Student: The target is an FAD-binding protein from Bacteroidota, possibly just one domain of it: MMDYIVKISSAEWINHDVLKVTTNKPKGYTFIPGQATNLTINKPGLDKKSAPFTFTSTPDKPYLEFIIKIYADHNGFTNELQQVKPGDELKIGDP

The starting binder is a nanobody, numbered sequentially along its chain: QVQLQESGGGSVQAGGSLRLSCVASGSVFSIKKADWYRQAPGKQRELVAGIIESGSTYYGDFVKGRFTISRDNAKNTVYLQMDSLKPEDTAVYYCAALILTRSNYVNKYWGHGTQVTVSS

Structure prediction before any mutation:
Amino acid sequence: MMDYIVKISSAEWINHDVLKVTTNKPKGYTFIPGQATNLTINKPGLDKKSAPFTFTSTPDKPYLEFIIKIYADHNGFTNELQQVKPGDELKIGDP
Amino acid sequence: QVQLQESGGGSVQAGGSLRLSCVASGSVFSIKKADWYRQAPGKQRELVAGIIESGSTYYGDFVKGRFTISRDNAKNTVYLQMDSLKPEDTAVYYCAALILTRSNYVNKYWGHGTQVTVSS
């Protein structure tokens, strides 16, 4: 089981409750379309929750992309994800 | 420190108009997203309108083209133009925003609310 640290390059709202997050892709990181990975915010105070999300970029891209529905009325991972910005880090698992 | 303050509420007759303002003051770098909510007595709070950083807007179904959200980034202000008001629009209206502060963190803030009363 290996965790990777990735840096957020963009965090953009697509609509009122969907956030598109892009990151770098770690060297040698490969996946099959339809796979998911576990995401954790790599920031003190926000690093206690995690949840799995499907990759929305194709495997050949030099970046990773996730399109995530935000549940702002819950006390869960996606509610905290609203606080990220470019330059922040995520911890991701294997595909 | 960031604060949101609403203004522009009041009483109007059905068919009338009001313009609400929400001013973000303090350590504001940018507004990433802003929403207007409303809550009538005994009812759950409901989303009225929103605007995201790209400028795209959305509206609750009950708005039916009567309200327009807009923003002035230079003034850190979000507006809600409310036209063709109905008695059913009577509520306290709240501004909420996700704000990137000058201290380089993002947080959600709420205003105190402003009363809108529409009489028959």

How does it sit?

Tutor: Every structure and binding effect here comes from computation rather than experiment. The binder's CDR1 and CDR2 loops meet a target strand and the loop after it, around Trp13, Asn15 and His16. Its CDR3 also reaches Trp13 and covers a helix end, touching the target's Gln82, Gln83 and nearby Lys85.

Student: The first round is Tyr58Pro in CDR2, where the tyrosine rests against the target's His16. Would this variant lose grip?

Tutor: Yes, its predicted grip loosens, so the start remains the working design. No reliable pose emerges. Proline probably gives up the ring contact while constraining the backbone.

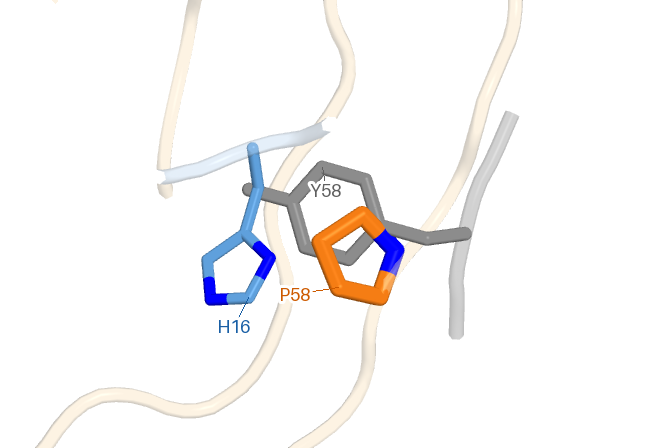
Tyr58Pro beside the target's His16, with the old side chain gray, the new one orange and target residues blue. These views use one predicted model apiece and draw its polar contacts as dashes; the text counts only contacts that most of the models share.

Student: The binder's Lys32, in CDR1, only grazes the target's Ala11 and Trp13. How would you rate Lys32Leu?

Tutor: Neutral, by prediction, and it is not kept. Leucine finds no lasting contact, suggesting that this side chain contributes little.

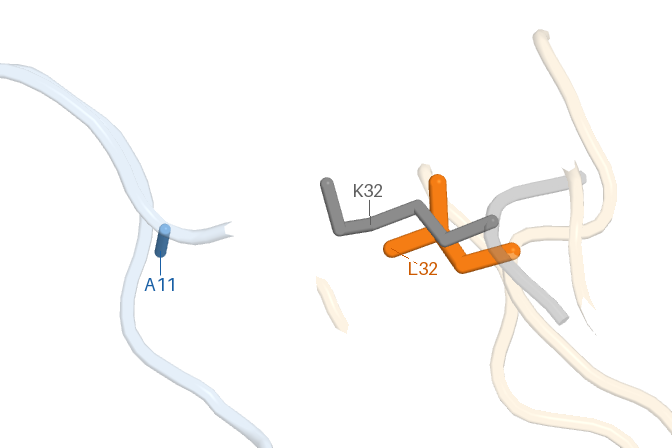
Lys32Leu near the target's Ala11.

Student: Ile52 in CDR2 lies against the target's Trp13 and Asn15. True or false: Ile52Ala binds less tightly than the working design.

Tutor: True, it is predicted to bind less tightly. Its placement becomes uncertain, and alanine is probably too short to cover that stretch of strand.

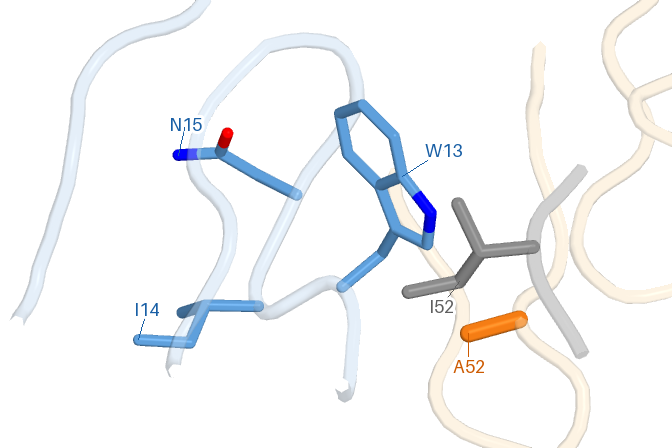
Ile52Ala with the target's Trp13, Ile14 and Asn15.

Student: Next come Lys32Arg, Lys33Trp and Val106His together. The binder's Lys32 is peripheral, but its Lys33 touches the target's Trp13 and His16 and hydrogen-bonds to the His16 backbone. Val106 in CDR3 meets the target's Gln83. Does binding rise?

Tutor: No, computed binding falls sharply, with no dependable pose. Tryptophan may be too bulky to reproduce lysine's hydrogen bond, but no single edit can be blamed.

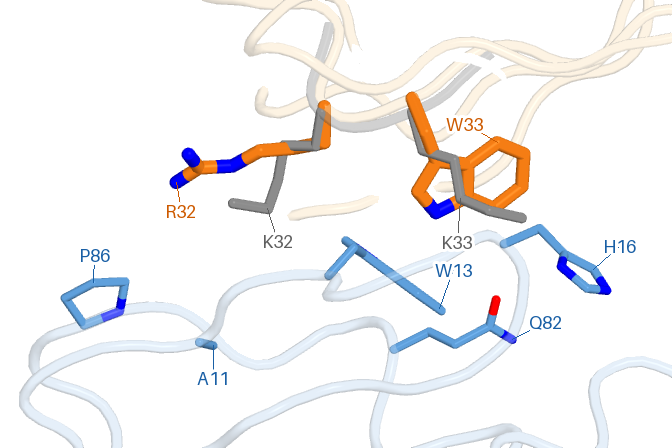
Lys33Trp and Lys32Arg laid onto the earlier pose, near the target's Ala11, Trp13, His16 and Gln82.

Student: Val106Pro changes only that valine against the target's Gln83. Is it a stronger binder?

Tutor: No, it is predicted to be far weaker, and it cannot be placed with confidence. Proline lacks a backbone NH and restricts the chain, so it may distort CDR3.

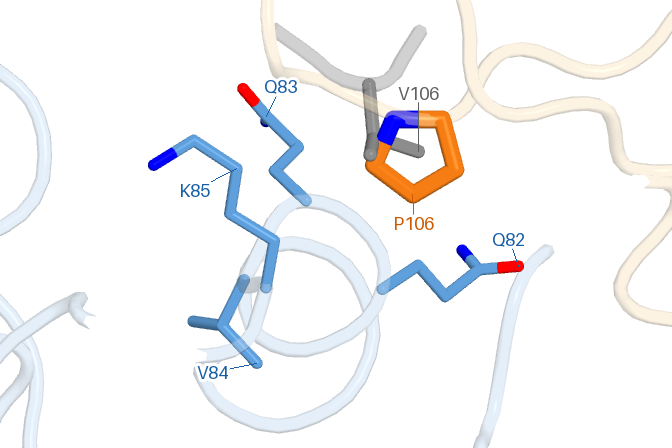
Val106Pro with the target's Gln82, Gln83, Val84 and Lys85.

Student: With Val106Ser at that same contact, would the binder lose grip?

Tutor: Yes, its modelled grip loosens greatly, again without a settled pose. Serine is small and polar, so the two results suggest a need for both valine's branched, nonpolar shape and an undistorted backbone.

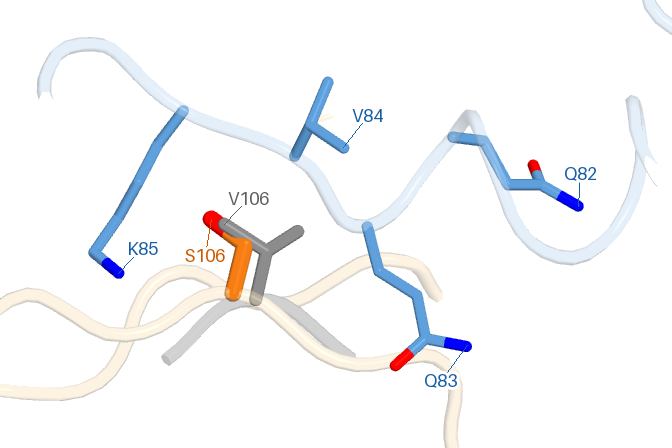
Val106Ser beside the target's Gln82 through Lys85.

Student: Rate Lys32Pro, Lys33Arg and Ile52His together. On the target, the first lysine brushes Ala11 and Trp13, the second holds Trp13 and His16, and the isoleucine covers Trp13 and Asn15.

Tutor: Very harmful, the prediction says, and no convincing pose appears. Disturbing two contacts with the target's Trp13 while stiffening CDR1 could explain it, though the effects cannot be separated.

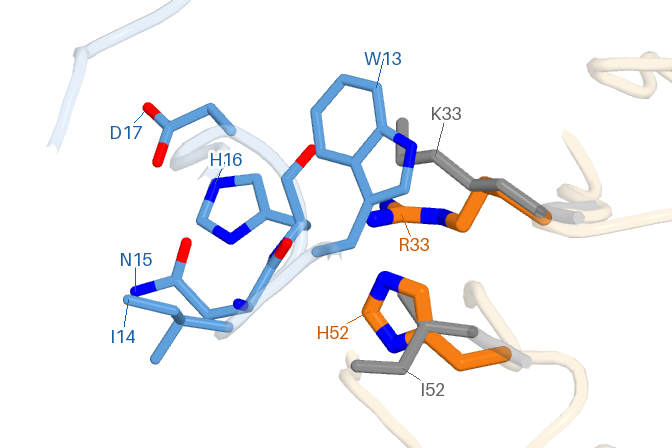
Ile52His and Lys33Arg laid onto the earlier pose, along the target's Trp13 through Asp17.

Student: Tyr58Trp replaces the tyrosine lying against the target's His16. True or false: it binds less tightly.

Tutor: False; it is predicted to bind more tightly, and it becomes the working design. Tryptophan touches the same histidine, and its larger ring system plausibly covers it more fully.

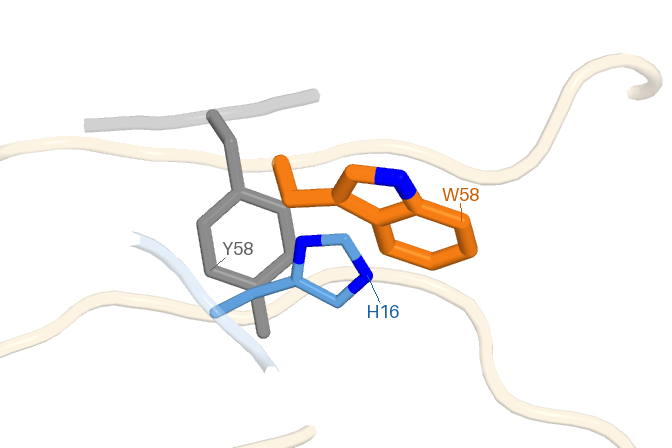
Tyr58Trp beside the target's His16.

Student: Now Asn104Ser, Tyr105Met and Val106Ala, all in CDR3. The asparagine leans on the target's Lys85, the tyrosine skims it, and the valine meets the target's Gln83. Does binding rise?

Tutor: No, predicted binding drops steeply, leaving no trustworthy pose. Shrinking the binder's Val106 would fit its earlier sensitivity, but the other edits may contribute.

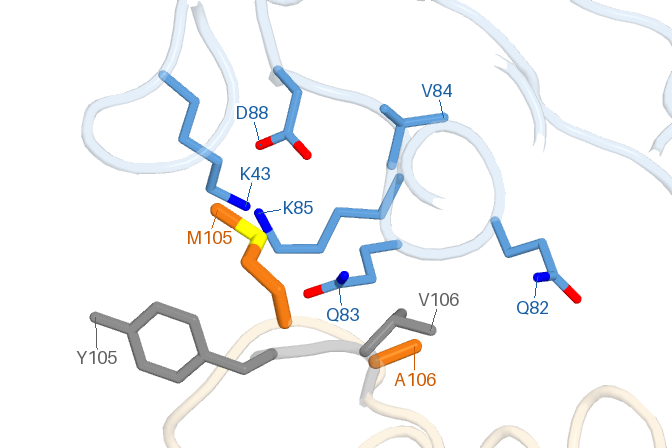
Val106Ala and Tyr105Met laid onto the earlier pose, with target residues including Gln83 and Lys85.

Student: Trp58Asp swaps the ring against the target's His16 for a small acid. Is that a stronger binder?

Tutor: No, it is expected to be much weaker. Asp58 touches that histidine and hydrogen-bonds to its side chain and backbone. The binder's framework residue Leu47 also reaches it, while the binder's Lys33 stops packing against it. In these surroundings, the new bonds may not repay the cost of losing the ring and taking a charge out of water.

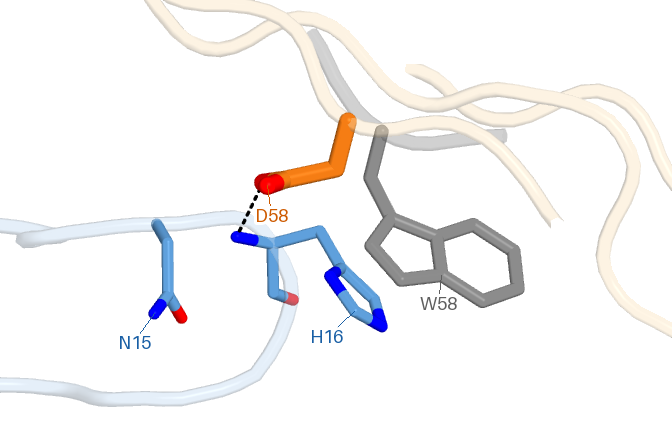
Trp58Asp with the target's Asn15 and His16.

Student: If Asn104Ser were made alone, where the asparagine leans on the target's Lys85, would the binder lose grip?

Tutor: Yes, its computed grip loosens. A backbone hydrogen bond to that lysine replaces the packing, and apparently does not make up for the shorter side chain.

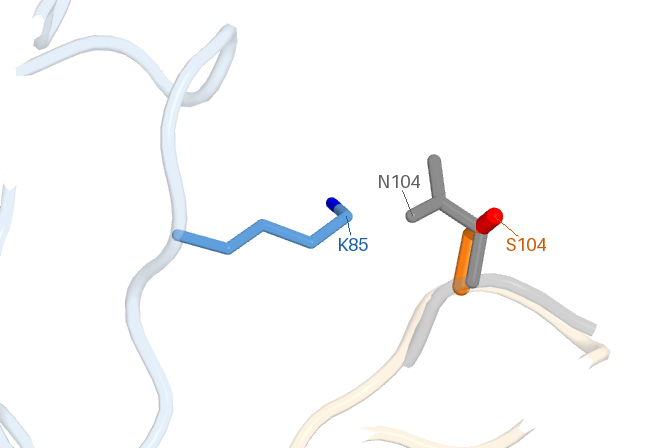
Asn104Ser beside the target's Lys85.

Student: Leu98 in CDR3 touches the target's Trp13 and Gln82. How does Leu98Phe rate?

Tutor: Harmful, by prediction. Phenylalanine lies against the target's Gln82 and Gln83 but leaves Trp13, and the binder's Lys33 no longer rests on the target's His16. The ring may be too large for this spot, nudging its neighbours out of place.

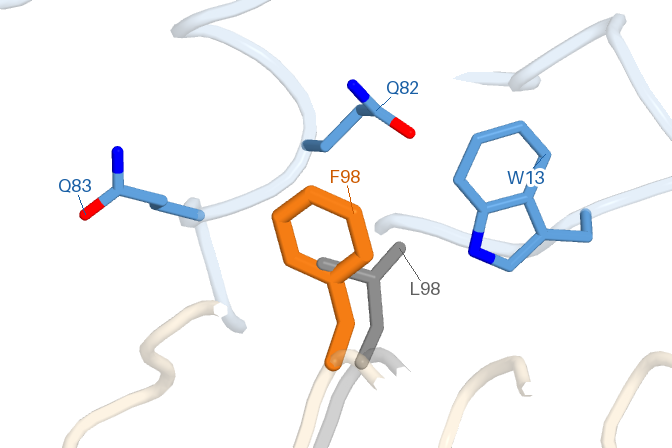
Leu98Phe with the target's Trp13, Gln82 and Gln83.

Student: Leu100 in CDR3 hardly reaches the target's Lys85. True or false: Leu100Ile binds less tightly than the working design.

Tutor: True, its predicted binding is weaker. Isoleucine makes no consistent target contact, while the binder's Lys32 settles against the target's Trp13. These contacts don't explain the loss, though branching nearer the backbone might alter the loop.

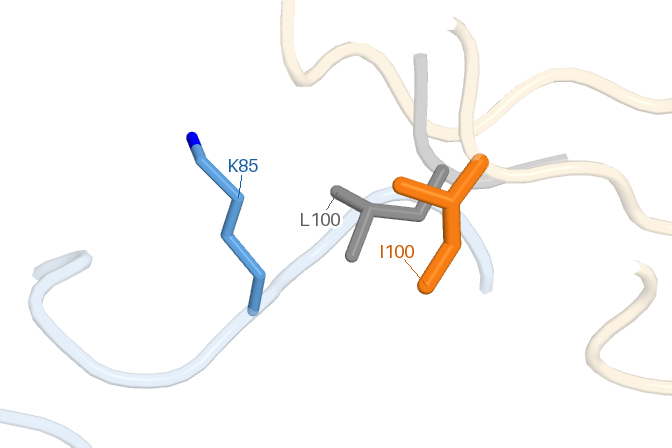
Leu100Ile near the target's Lys85.

Student: This round combines Asp35Thr in CDR1, Trp58Asp in CDR2 and Asn107Asp in CDR3. The tryptophan covers the target's His16, while the other two old residues have no regular contact with the target. Does binding rise?

Tutor: Yes, computed binding rises, and all three edits enter the working design. The binder's Asp58 touches and hydrogen-bonds to the target's His16, with its Thr35 and Leu47 gathering around the same histidine. The binder's Lys33 gains a hydrogen bond to the target's Gln82, and its Asp107 grazes the target's Gln83.

Since Trp58Asp alone is predicted to be very harmful, its effect appears to depend on its company. Perhaps removing the acid at binder position 35 spares Asp58 a nearby like charge and lets the two positions close around the histidine. That is an inference, because neither Asp35Thr nor Asn107Asp is tried alone.

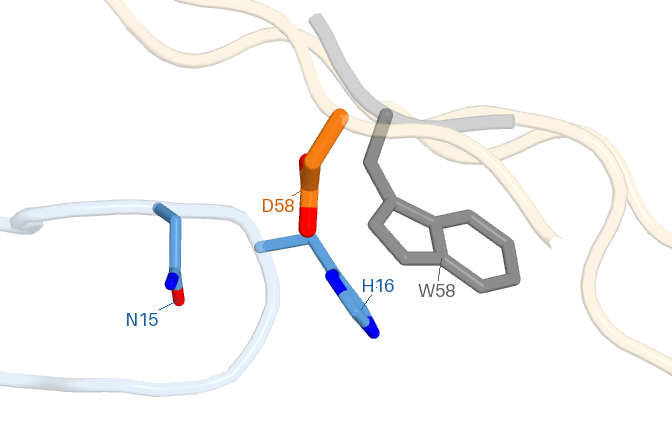
Trp58Asp, one of the round's three edits, with the target's Asn15 and His16.

Student: Glu53 in CDR2 keeps no lasting contact with the target. Is the Glu53Asp variant a stronger binder?

Tutor: No, it is predicted to bind about as well, so the glutamate stays. Aspartate doesn't engage the target either. Keeping the charge while shortening an unengaged side chain probably changes little.

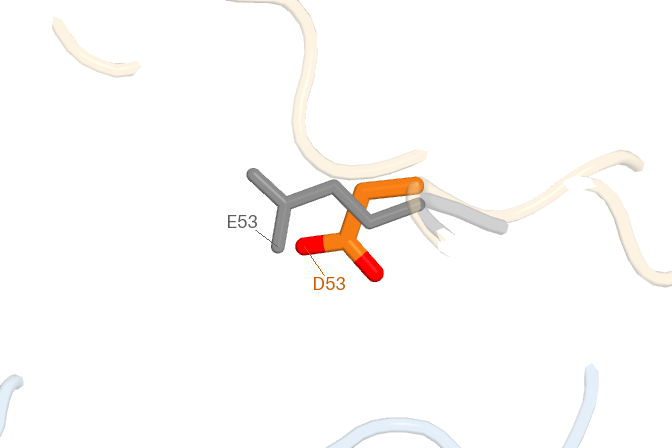
Glu53Asp, with no target residue close enough to be drawn.

Student: The binder's Asp58 now lies against the target's His16 and hydrogen-bonds to it. Would Asp58Asn lose grip?

Tutor: Yes, its modelled grip loosens. Asparagine still touches the histidine but loses the hydrogen bond. The binder's Lys33 and Thr35 stop packing there, and Lys33 also gives up its bond to the target's Gln82. The two side chains are nearly the same size, so the carboxylate's charge or its extra accepting oxygen probably helps organize this cluster.

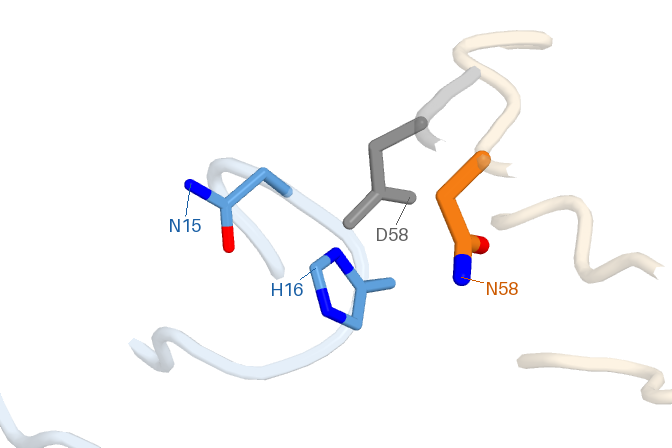
Asp58Asn with the target's Asn15 and His16.

Student: Rate Ile52Trp, Leu98Tyr and Val106His together. On the target, the isoleucine now spans Trp13, Ile14 and Asn15, the leucine touches Trp13 and Gln82, and the valine meets Gln83.

Tutor: Very harmful to predicted binding, and no credible pose remains. Three aliphatic side chains become larger rings at once, which may overcrowd the interface. That would agree with Leu98Phe, although each edit's share is unknown.

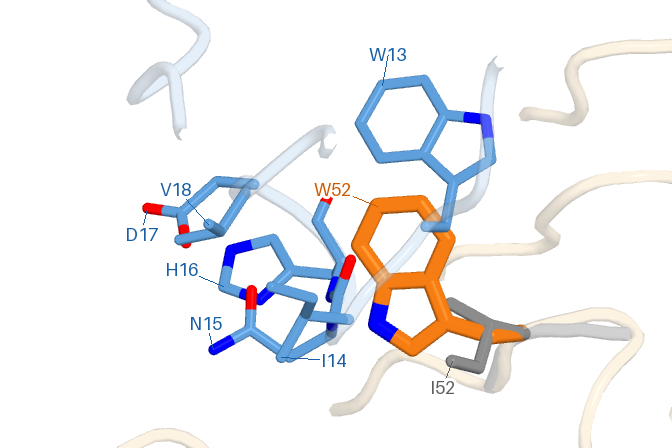
Ile52Trp laid onto the earlier pose, along the target's Trp13 through Val18.

Student: Leu98Val shortens the leucine that touches the target's Trp13 and Gln82. True or false: it binds less tightly than the working design.

Tutor: False; it is predicted to bind far more tightly, and the edit is kept. Valine stays against the target's Gln82 and lets go of Trp13. Further along CDR3, Asp107 gains a hydrogen bond to the target's Gln83, and Lys108 comes to rest on the target's Asn79. The smaller side chain may let the loop settle closer to the helix, so that one lost contact makes room for others.

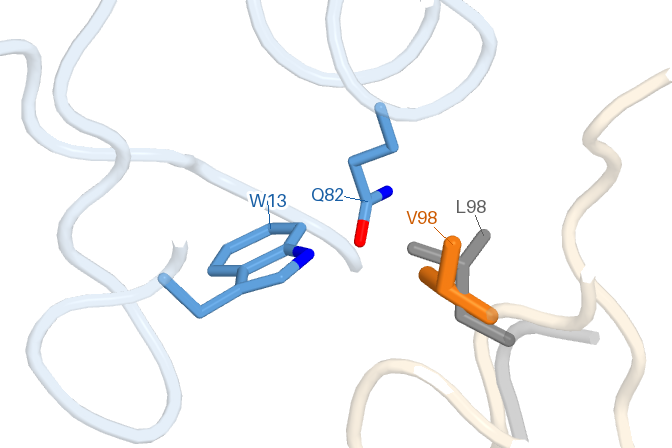
Leu98Val with the target's Trp13 and Gln82.

Student: Which design is best overall?

Tutor: That last one, which carries Asp35Thr, Tyr58Asp, Leu98Val and Asn107Asp relative to the start. It is predicted to bind far better than the starting design, and its interface is modelled with confidence.

Its sequence is: QVQLQESGGGSVQAGGSLRLSCVASGSVFSIKKATWYRQAPGKQRELVAGIIESGSTDYGDFVKGRFTISRDNAKNTVYLQMDSLKPEDTAVYYCAAVILTRSNYVDKYWGHGTQVTVSS

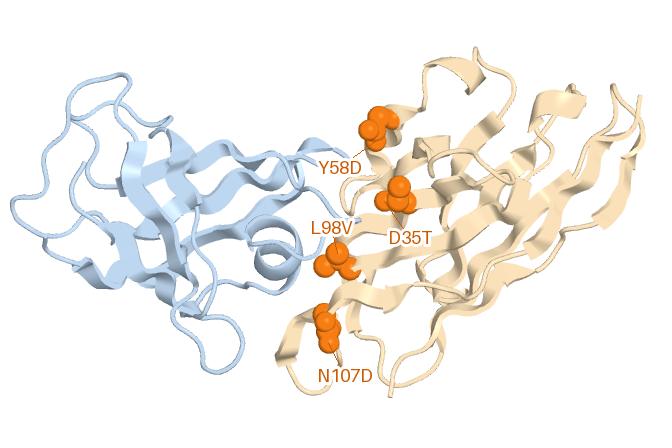
The whole final complex, with the target pale blue, the binder pale orange and the side chains that differ from the start as orange spheres.

Student: So what does this target want from a binder?

Tutor: The predictions favor a hold on two neighbouring patches. On the target's strand from Trp13 to Asn15, they favor a medium-sized nonpolar side chain, the binder's Ile52. The binder's Lys33 links the patches, laying its long side chain against the target's Trp13 and His16 while hydrogen-bonding to the His16 backbone and to Gln82.

Against the target's His16, a large ring at binder position 58 serves well. The preferred arrangement, though, has a hydrogen-bonding Asp58, with the binder's Thr35 and Leu47 also against the histidine. That aspartate is favored only in designs that also carry Thr35 and Asp107.

At the target's helix, the predictions favor small, branched, nonpolar side chains: the binder's Val98 against Gln82, and its Val106 against Gln83 and nearby Lys85. The binder's Asp107 and Lys108 extend that hold through the target's Gln83 and Asn79, and its Leu100 and Asn104 fare better than the replacements tried.

They disfavor proline at binder positions 58 and 106, shrinking Ile52, serine in place of Val106, an aromatic ring at 98, and asparagine in place of Asp58. Every combined edit that replaces Lys33 or Val106 also fares badly, so the predictions favor leaving both in place.